Side-chain swaps in a nanobody against TusB

The target is the bacterial sulfurtransferase complex subunit TusB: MLHLILNSPFQSQALAQALSYLQPEDELVLMQDAVIAASAPQWSEQLADIPLYVMQEDLQARGLHHRVGNVLDMAGLVALIAQKGSPRTWGG

The starting binder is a nanobody (VHH): QLQLVESGGGLVQAGGSMRLSCAASGSGDPGYSGWHRQAPGKQRELVAAIYHRRTTYDDSVKGRFTISRDNTKNTVYLQMNSLKVEDTAVYYCARGWSLDPDVSYWGQGTQVTVSS

Computed backbone of the complex, before any changes:
């Protein structure tokens, strides 16, 4: 399953809740304000071994550089959803 | 769109070393990167892969080949040491968004020939 996370982990439990439901085959996509989790050291350690994508557009819009995860653009997100099926969204 | 350009192949004597490079152009950084090879008359086989931060190797190359990634250049490498004649093949770079066997992008292939 693909999990889309929209909210900052500093302002919402969305990422923490998604991590508690994560299965071995699952992948995370950090979007919107959630992208800060890929930059913040305290979250970067927790995410280091998770299959993780971070939206390029959302990083650029916030002037952030990721420390973990792979950068994903909108074309890549469409391709990933086509491969993994319908995602579950957390937050919003 | 992600386009892959392989380089580094050629002729090498058995026991020698060679490094293959796979540079990606375009946006995004797929979590899967792999090197596959196809010898004449054989099926294409996985040689080495990186999935996000984890690596795997075919048993025939373990200890001799090393896959690595340079995120600043969006480039994946295959360092091949202690080459054997059996390593002769066309080597393909592959990249994809998931571990699903259907990878999304393939390079054109680069010939590696190991002479005795």
């Amino acid at each position: 399953m693909l999990h889309l996370i929209l909210n900052s982990p500093f302002q919402s439990q969305a990422l923490a809740q998604a991590l508690s439901y994560l299965q071995p085959e699952d992948e995370l996509v950090l979007m919107q304000d959630a992208v800060i989790a890929a930059s913040a050291p305290q979250w970067s350690e927790q995410l280091a071994d998770i299959p993780l994508y971070v939206m390029q557009e959302d990083l650029q819009a916030r002037g952030l550089h990721h420390r973990v995860g792979n950068v994903l653009d909108m074309a890549g997100l469409v391709a990933l959803i086509a491969q993994k099926g319908s995602p579950r969204t957390w937050g919003g | 769109q992600l386009q892959l350009v392989e380089s580094g192949g050629g002729l090498v004597q058995a026991g020698g070393s060679m490094r293959l490079s796979c540079a990606a152009s375009g946006s995004g950084d797929p979590g899967y990167s792999g090197w596959h090879r196809q010898a004449p008359g054989k099926q294409r086989e996985l040689v080495a892969a990186i999935y996000h931060r984890r690596t795997t190797y075919d048993d025939s190359v373990k200890g001799r080949f090393t896959i690595s990634r340079d995120n600043t250049k969006n480039t994946v490498y295959l360092q091949m040491n202690s080459l054997k004649v059996e390593d002769t093949a066309v080597y393909y770079c592959a990249r994809g968004w998931s571990l699903d066997p259907d990878v999304s992008y393939w390079g054109q292939g680069t010939q590696v020939t190991v002479s005795s």

The site centres on the target strands carrying L52, Y53 and N70 to L72. Target E27, A48, D49 and P51 border them, as does a helix carrying G76, A79, L80, Q83 and K84. Numbering runs sequentially along each chain, with no antibody scheme.

All structures and binding outcomes here are computed, not measured. Each round makes swaps in the incumbent, the best binder so far.

Round 1. Following D to G at position 29 and S to E at position 98, predicted binding is about unchanged. In CDR1, G29 keeps the backbone hydrogen bond to target V71 but loses the contacts with target N70. In CDR3, E98 still hydrogen-bonds to target Q83 and adds a salt bridge to target K84. Loss and gain may cancel, and neither swap is kept.

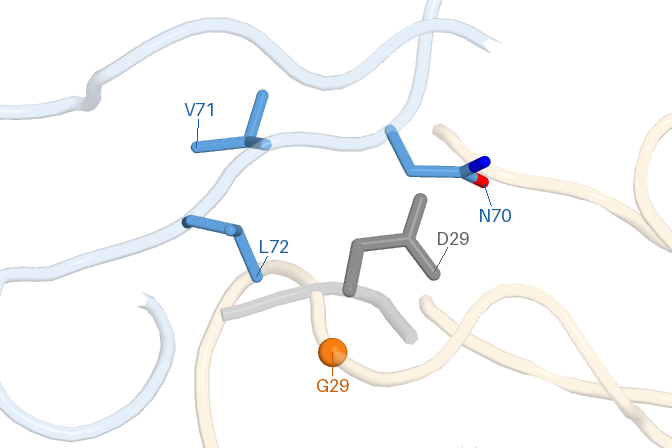
D to G at position 29 beside target N70, V71 and L72, with the old side chain gray, the new orange and the target blue. These views use one predicted model apiece and draw its polar contacts as dashes; only those that persist from model to model count as bonds in the text.

Round 2. With G to T at position 31, the modelled complex binds far less tightly than the incumbent. The backbone of this CDR1 glycine hydrogen-bonds to target Y53, and such a close approach may leave no room for a branched side chain. The variant cannot be placed reliably, and glycine stays.

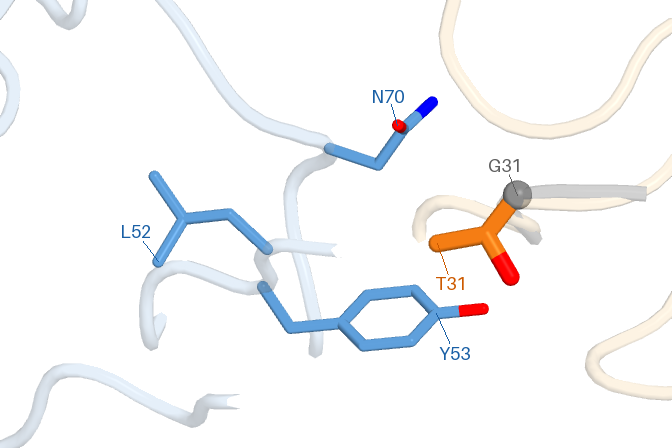
G to T at position 31, overlaid on the earlier pose near target L52, Y53 and N70.

Round 3. G to A at position 96 is predicted to reduce affinity sharply. Binder G96, in CDR3, only grazes target Y53, and the variant has no dependable pose, so contacts don't explain the loss. Perhaps the loop needs a backbone shape that favors glycine, which is retained.

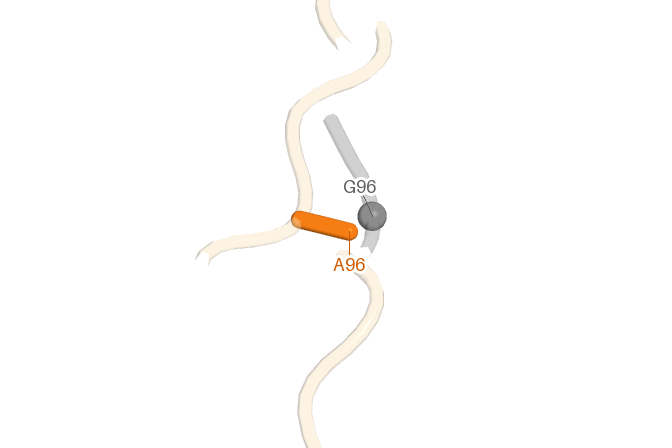
G to A at position 96, overlaid on the earlier pose, with no target residue close enough to draw.

Round 4. With H to F at position 52, the binder is expected to associate far more readily. Histidine, in CDR2, lies against target P51, L52 and Y53 and hydrogen-bonds to target N70. Phenylalanine packs against all of them, and binder R53 gains a salt bridge to target D49. A flat, nonpolar ring seems to suit this patch better than a polar one, even at the cost of a hydrogen bond. This variant becomes the incumbent.

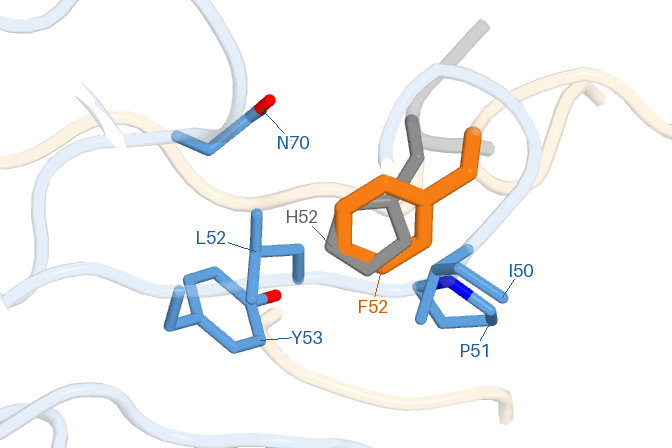
H to F at position 52 among target P51, L52, Y53 and N70.

Round 5. After W to S at position 97, predicted binding is much weaker. The CDR3 tryptophan covers target Y53, L72, G76 and L80, spanning strands and helix, while its backbone hydrogen-bonds to that tyrosine. Serine is probably too small and polar for this greasy surface. No credible pose emerges, and tryptophan stays.

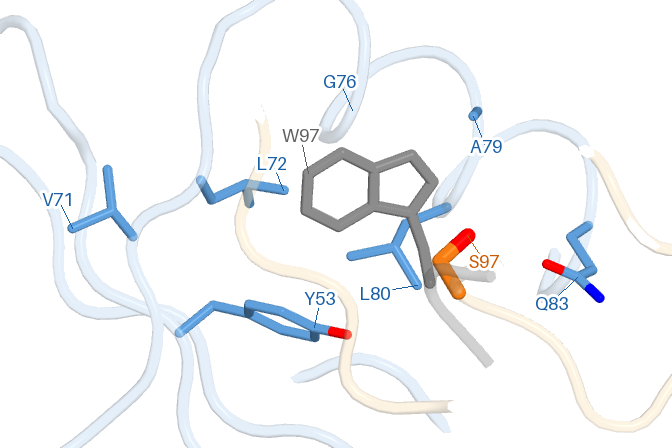
W to S at position 97, overlaid on the earlier pose near target Y53, L72, G76 and L80.

Round 6. Following P to G at position 30 and W to L at position 97, computed binding is greatly reduced. Leucine reaches target Y53, A79, L80 and Q83 but misses L72 and G76. Proline only brushes target Y53 and N70; glycine gains a backbone hydrogen bond to the latter, while binder D29 loses its hold there. Either swap could be responsible, and both are dropped.

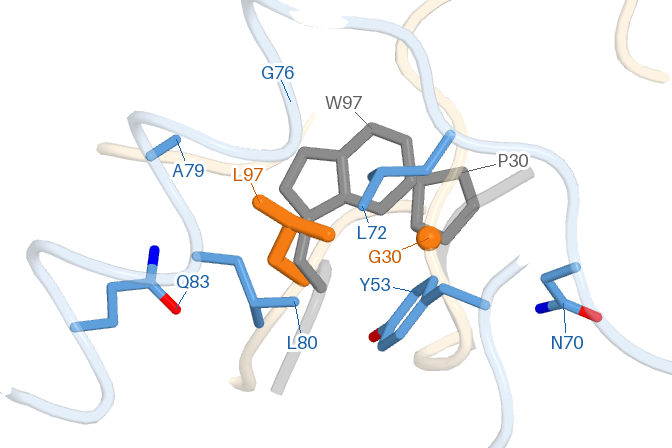
P to G at position 30 and W to L at position 97, with target Y53, N70, L72 and L80.

Round 7. With W to L at position 97 alone, the modelled complex binds less tightly. Leucine keeps most of tryptophan's contacts but trades target L72 for A79, and the salt bridge from binder R53 disappears. It seems only a partial substitute for the broad ring, so tryptophan stays. The milder loss suggests that glycine at position 30 adds to the damage in round 6.

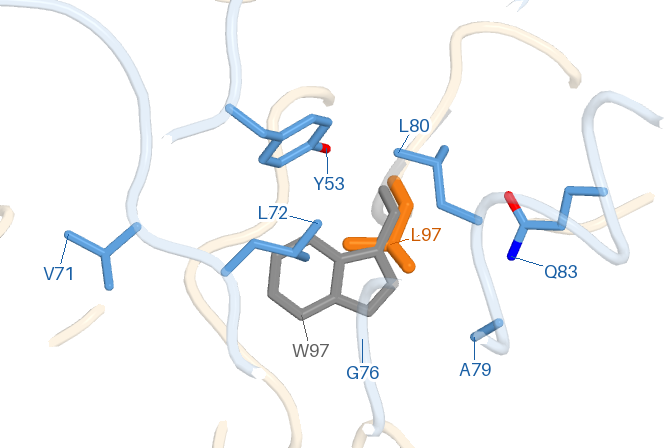
W to L at position 97 near target Y53, L72, A79 and L80.

Round 8. G to H at position 31 with S to T at position 98 is predicted to cut affinity severely. In the incumbent, G31 hydrogen-bonds to target Y53 and S98 to target E27, while the variant's placement is uncertain. Crowding at position 31 would fit round 2, though the threonine may contribute. Neither is kept.

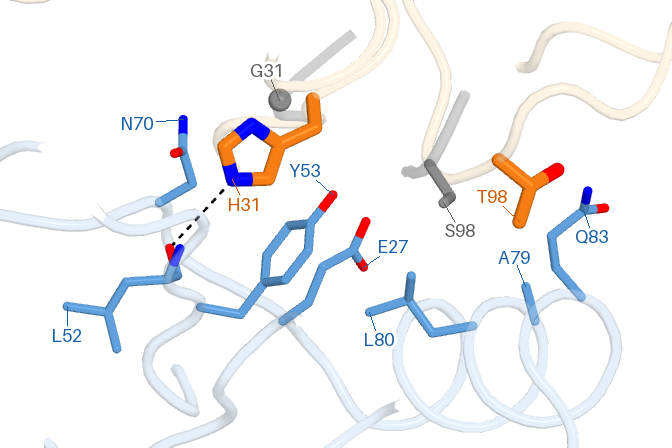
G to H at position 31 and S to T at position 98, with target E27, Y53, N70 and Q83.

Round 9. With F to N at position 52, the binder is expected to associate far less readily. No trustworthy pose remains, and a small polar amide presumably cannot replace the ring's packing across target P51, L52, Y53 and N70. Phenylalanine stays.

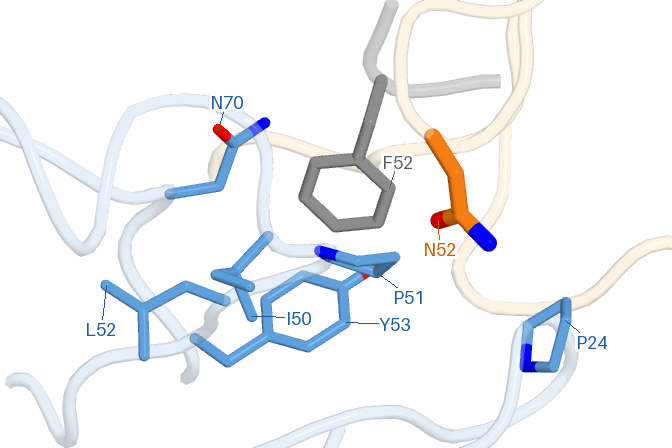
F to N at position 52, overlaid on the earlier pose near target P51, L52, Y53 and N70.

Round 10. After D to Y at position 29, predicted binding is weaker. Tyrosine keeps the backbone hydrogen bonds to target N70 and V71 and still rests against the asparagine, but the side-chain hydrogen bond to it is gone. That bond probably matters, and aspartate is retained.

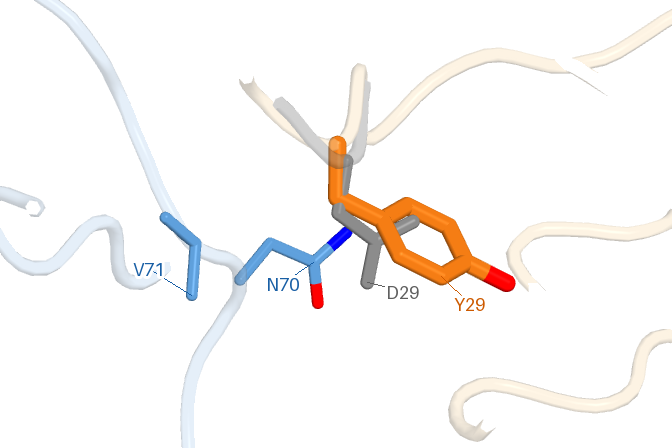
D to Y at position 29 beside target N70 and V71.

Round 11. Following G to H at position 28 and P to Y at position 30, computed binding is essentially unaltered. Both CDR1 positions only skim the target before and after, which may be why they accept larger side chains. Binder D29 gains packing against target V71 while binder R53 loses its salt bridge. The incumbent stands.

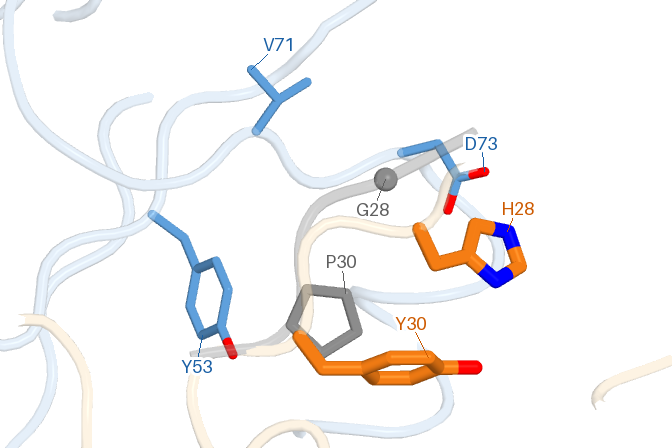
G to H at position 28 and P to Y at position 30, with target Y53, V71 and D73.

Round 12. With F to I at position 52, the modelled complex binds far less tightly. Isoleucine is hydrophobic, but its branched shape probably cannot lie across target P51 to Y53 as the ring does. The variant has no convincing placement and is set aside.

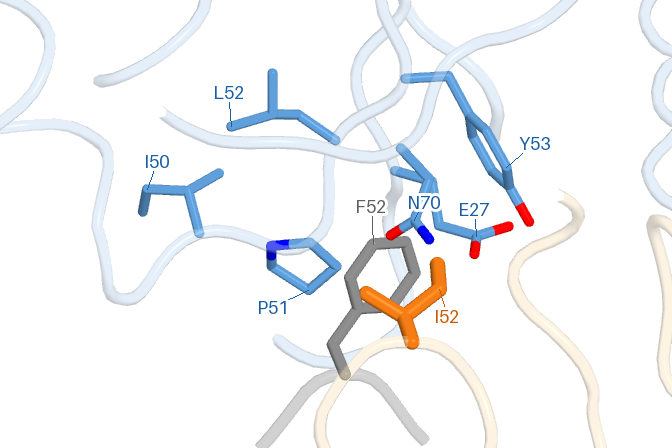
F to I at position 52 near target P51, L52, Y53 and N70.

Round 13. F to L at position 52 is predicted to reduce affinity steeply. Leucine branches farther from the backbone than isoleucine, yet it too gives no reliable pose. Hydrophobicity alone seems insufficient for the patch around target P51, and phenylalanine stays.

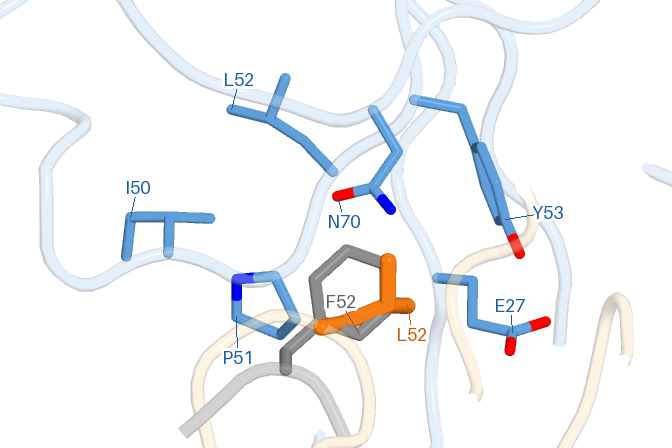
F to L at position 52 near target P51, L52, Y53 and N70.

Round 14. With P to Y at position 30 and D to Y at position 100, the binder is expected to associate more readily. Y30, like proline, hardly meets target Y53 and N70. In CDR3, D100 rests against target Q83, whereas Y100 has no lasting contact. Elsewhere, binder D29 gains packing on target V71 and bonds to its backbone through the side chain instead of the main chain, and binder R54 settles against target P51. The benefit may be indirect, and neither swap can be credited alone. Both enter the incumbent.

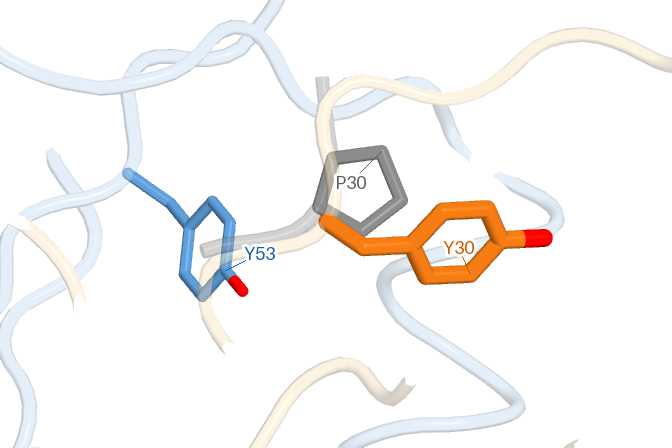
P to Y at position 30 beside target Y53.

Round 15. After D to F at position 29 and S to A at position 104, predicted binding is much weaker. The old side chains hydrogen-bond to the target, D29 to N70 and V71, and S104 to Q83. Neither replacement can do that, which may explain the loss, but the pose is unresolved and the effects can't be separated. Both are dropped.

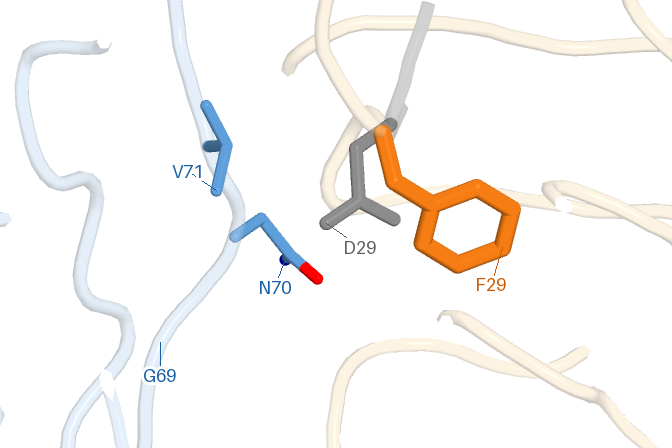
D to F at position 29 near target G69, N70 and V71.

Round 16. With F to Y at position 52, the modelled complex binds far less tightly. Tyrosine adds only a hydroxyl, yet the variant cannot be placed with confidence. The patch at target P51, L52, Y53 and N70 may lack room or a suitable partner for that group. Phenylalanine stays.

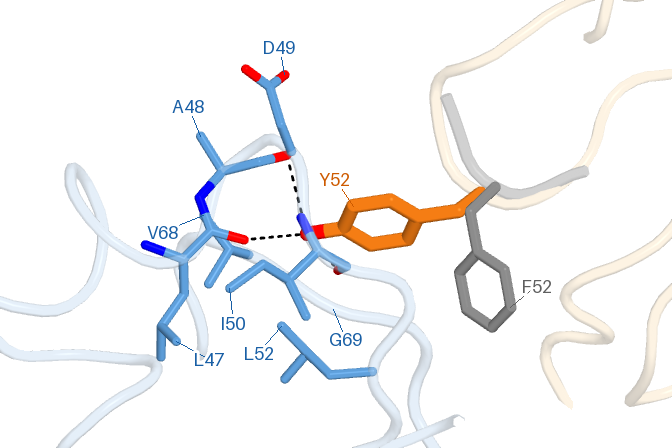
F to Y at position 52 with target A48, D49, I50 and L52.

Round 17. W to I at position 97 with P to E at position 101 is predicted to lower affinity greatly. Binder P101 has no steady target contact, and the variant has no dependable pose. Losing the tryptophan's cover of target Y53, L72, G76 and L80 would fit rounds 5 and 7, though removing proline could also reshape CDR3. Neither swap is kept.

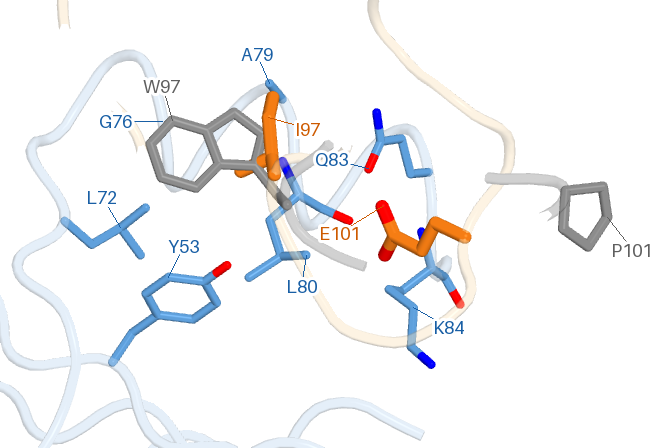
W to I at position 97 and P to E at position 101, overlaid on the earlier pose near target Y53, L72, L80 and Q83.

Round 18. With D to V at position 29 and R to L at position 53, the binder is expected to associate far less readily. Valine cannot make aspartate's side-chain hydrogen bonds to target N70 and V71, nor leucine arginine's salt bridge to target D49. Either loss could matter, and no clear pose emerges. The incumbent stands.

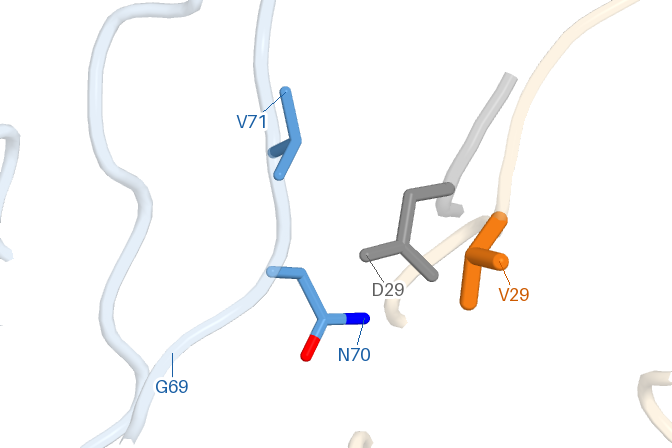
D to V at position 29, overlaid on the earlier pose near target G69, N70 and V71.

The best design overall carries Y30, F52 and Y100: QLQLVESGGGLVQAGGSMRLSCAASGSGDYGYSGWHRQAPGKQRELVAAIYFRRTTYDDSVKGRFTISRDNTKNTVYLQMNSLKVEDTAVYYCARGWSLYPDVSYWGQGTQVTVSS

It is predicted to bind far better than the start, with moderate confidence in the modelled interface.

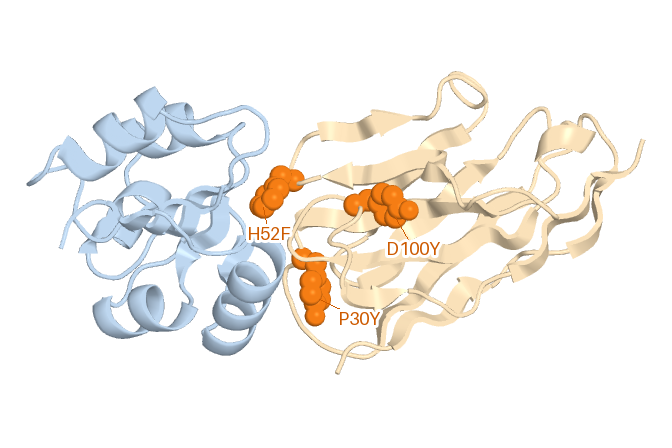
The whole final complex, target pale blue and binder pale orange, with the changed side chains Y30, F52 and Y100 as orange spheres.

So what does TusB want? The predictions favor two aromatic anchors around target Y53: phenylalanine at binder position 52, against target P51, L52 and N70, and tryptophan at 97, reaching target L72, G76 and L80. They also favor glycine at binder positions 31 and 96. Polar contacts surround this core, from binder D29 to target N70 and V71, binder R53 to target D49, binder Y51 and S98 to target E27, and binder S104 to target Q83, though only D29 is tested alone. Tyrosines at the peripheral positions 30 and 100 are favored as a pair. On these predictions, avoid aliphatic or polar replacements at 52, even tyrosine, along with smaller side chains at 97, added bulk at either glycine, and hydrophobic replacements for D29.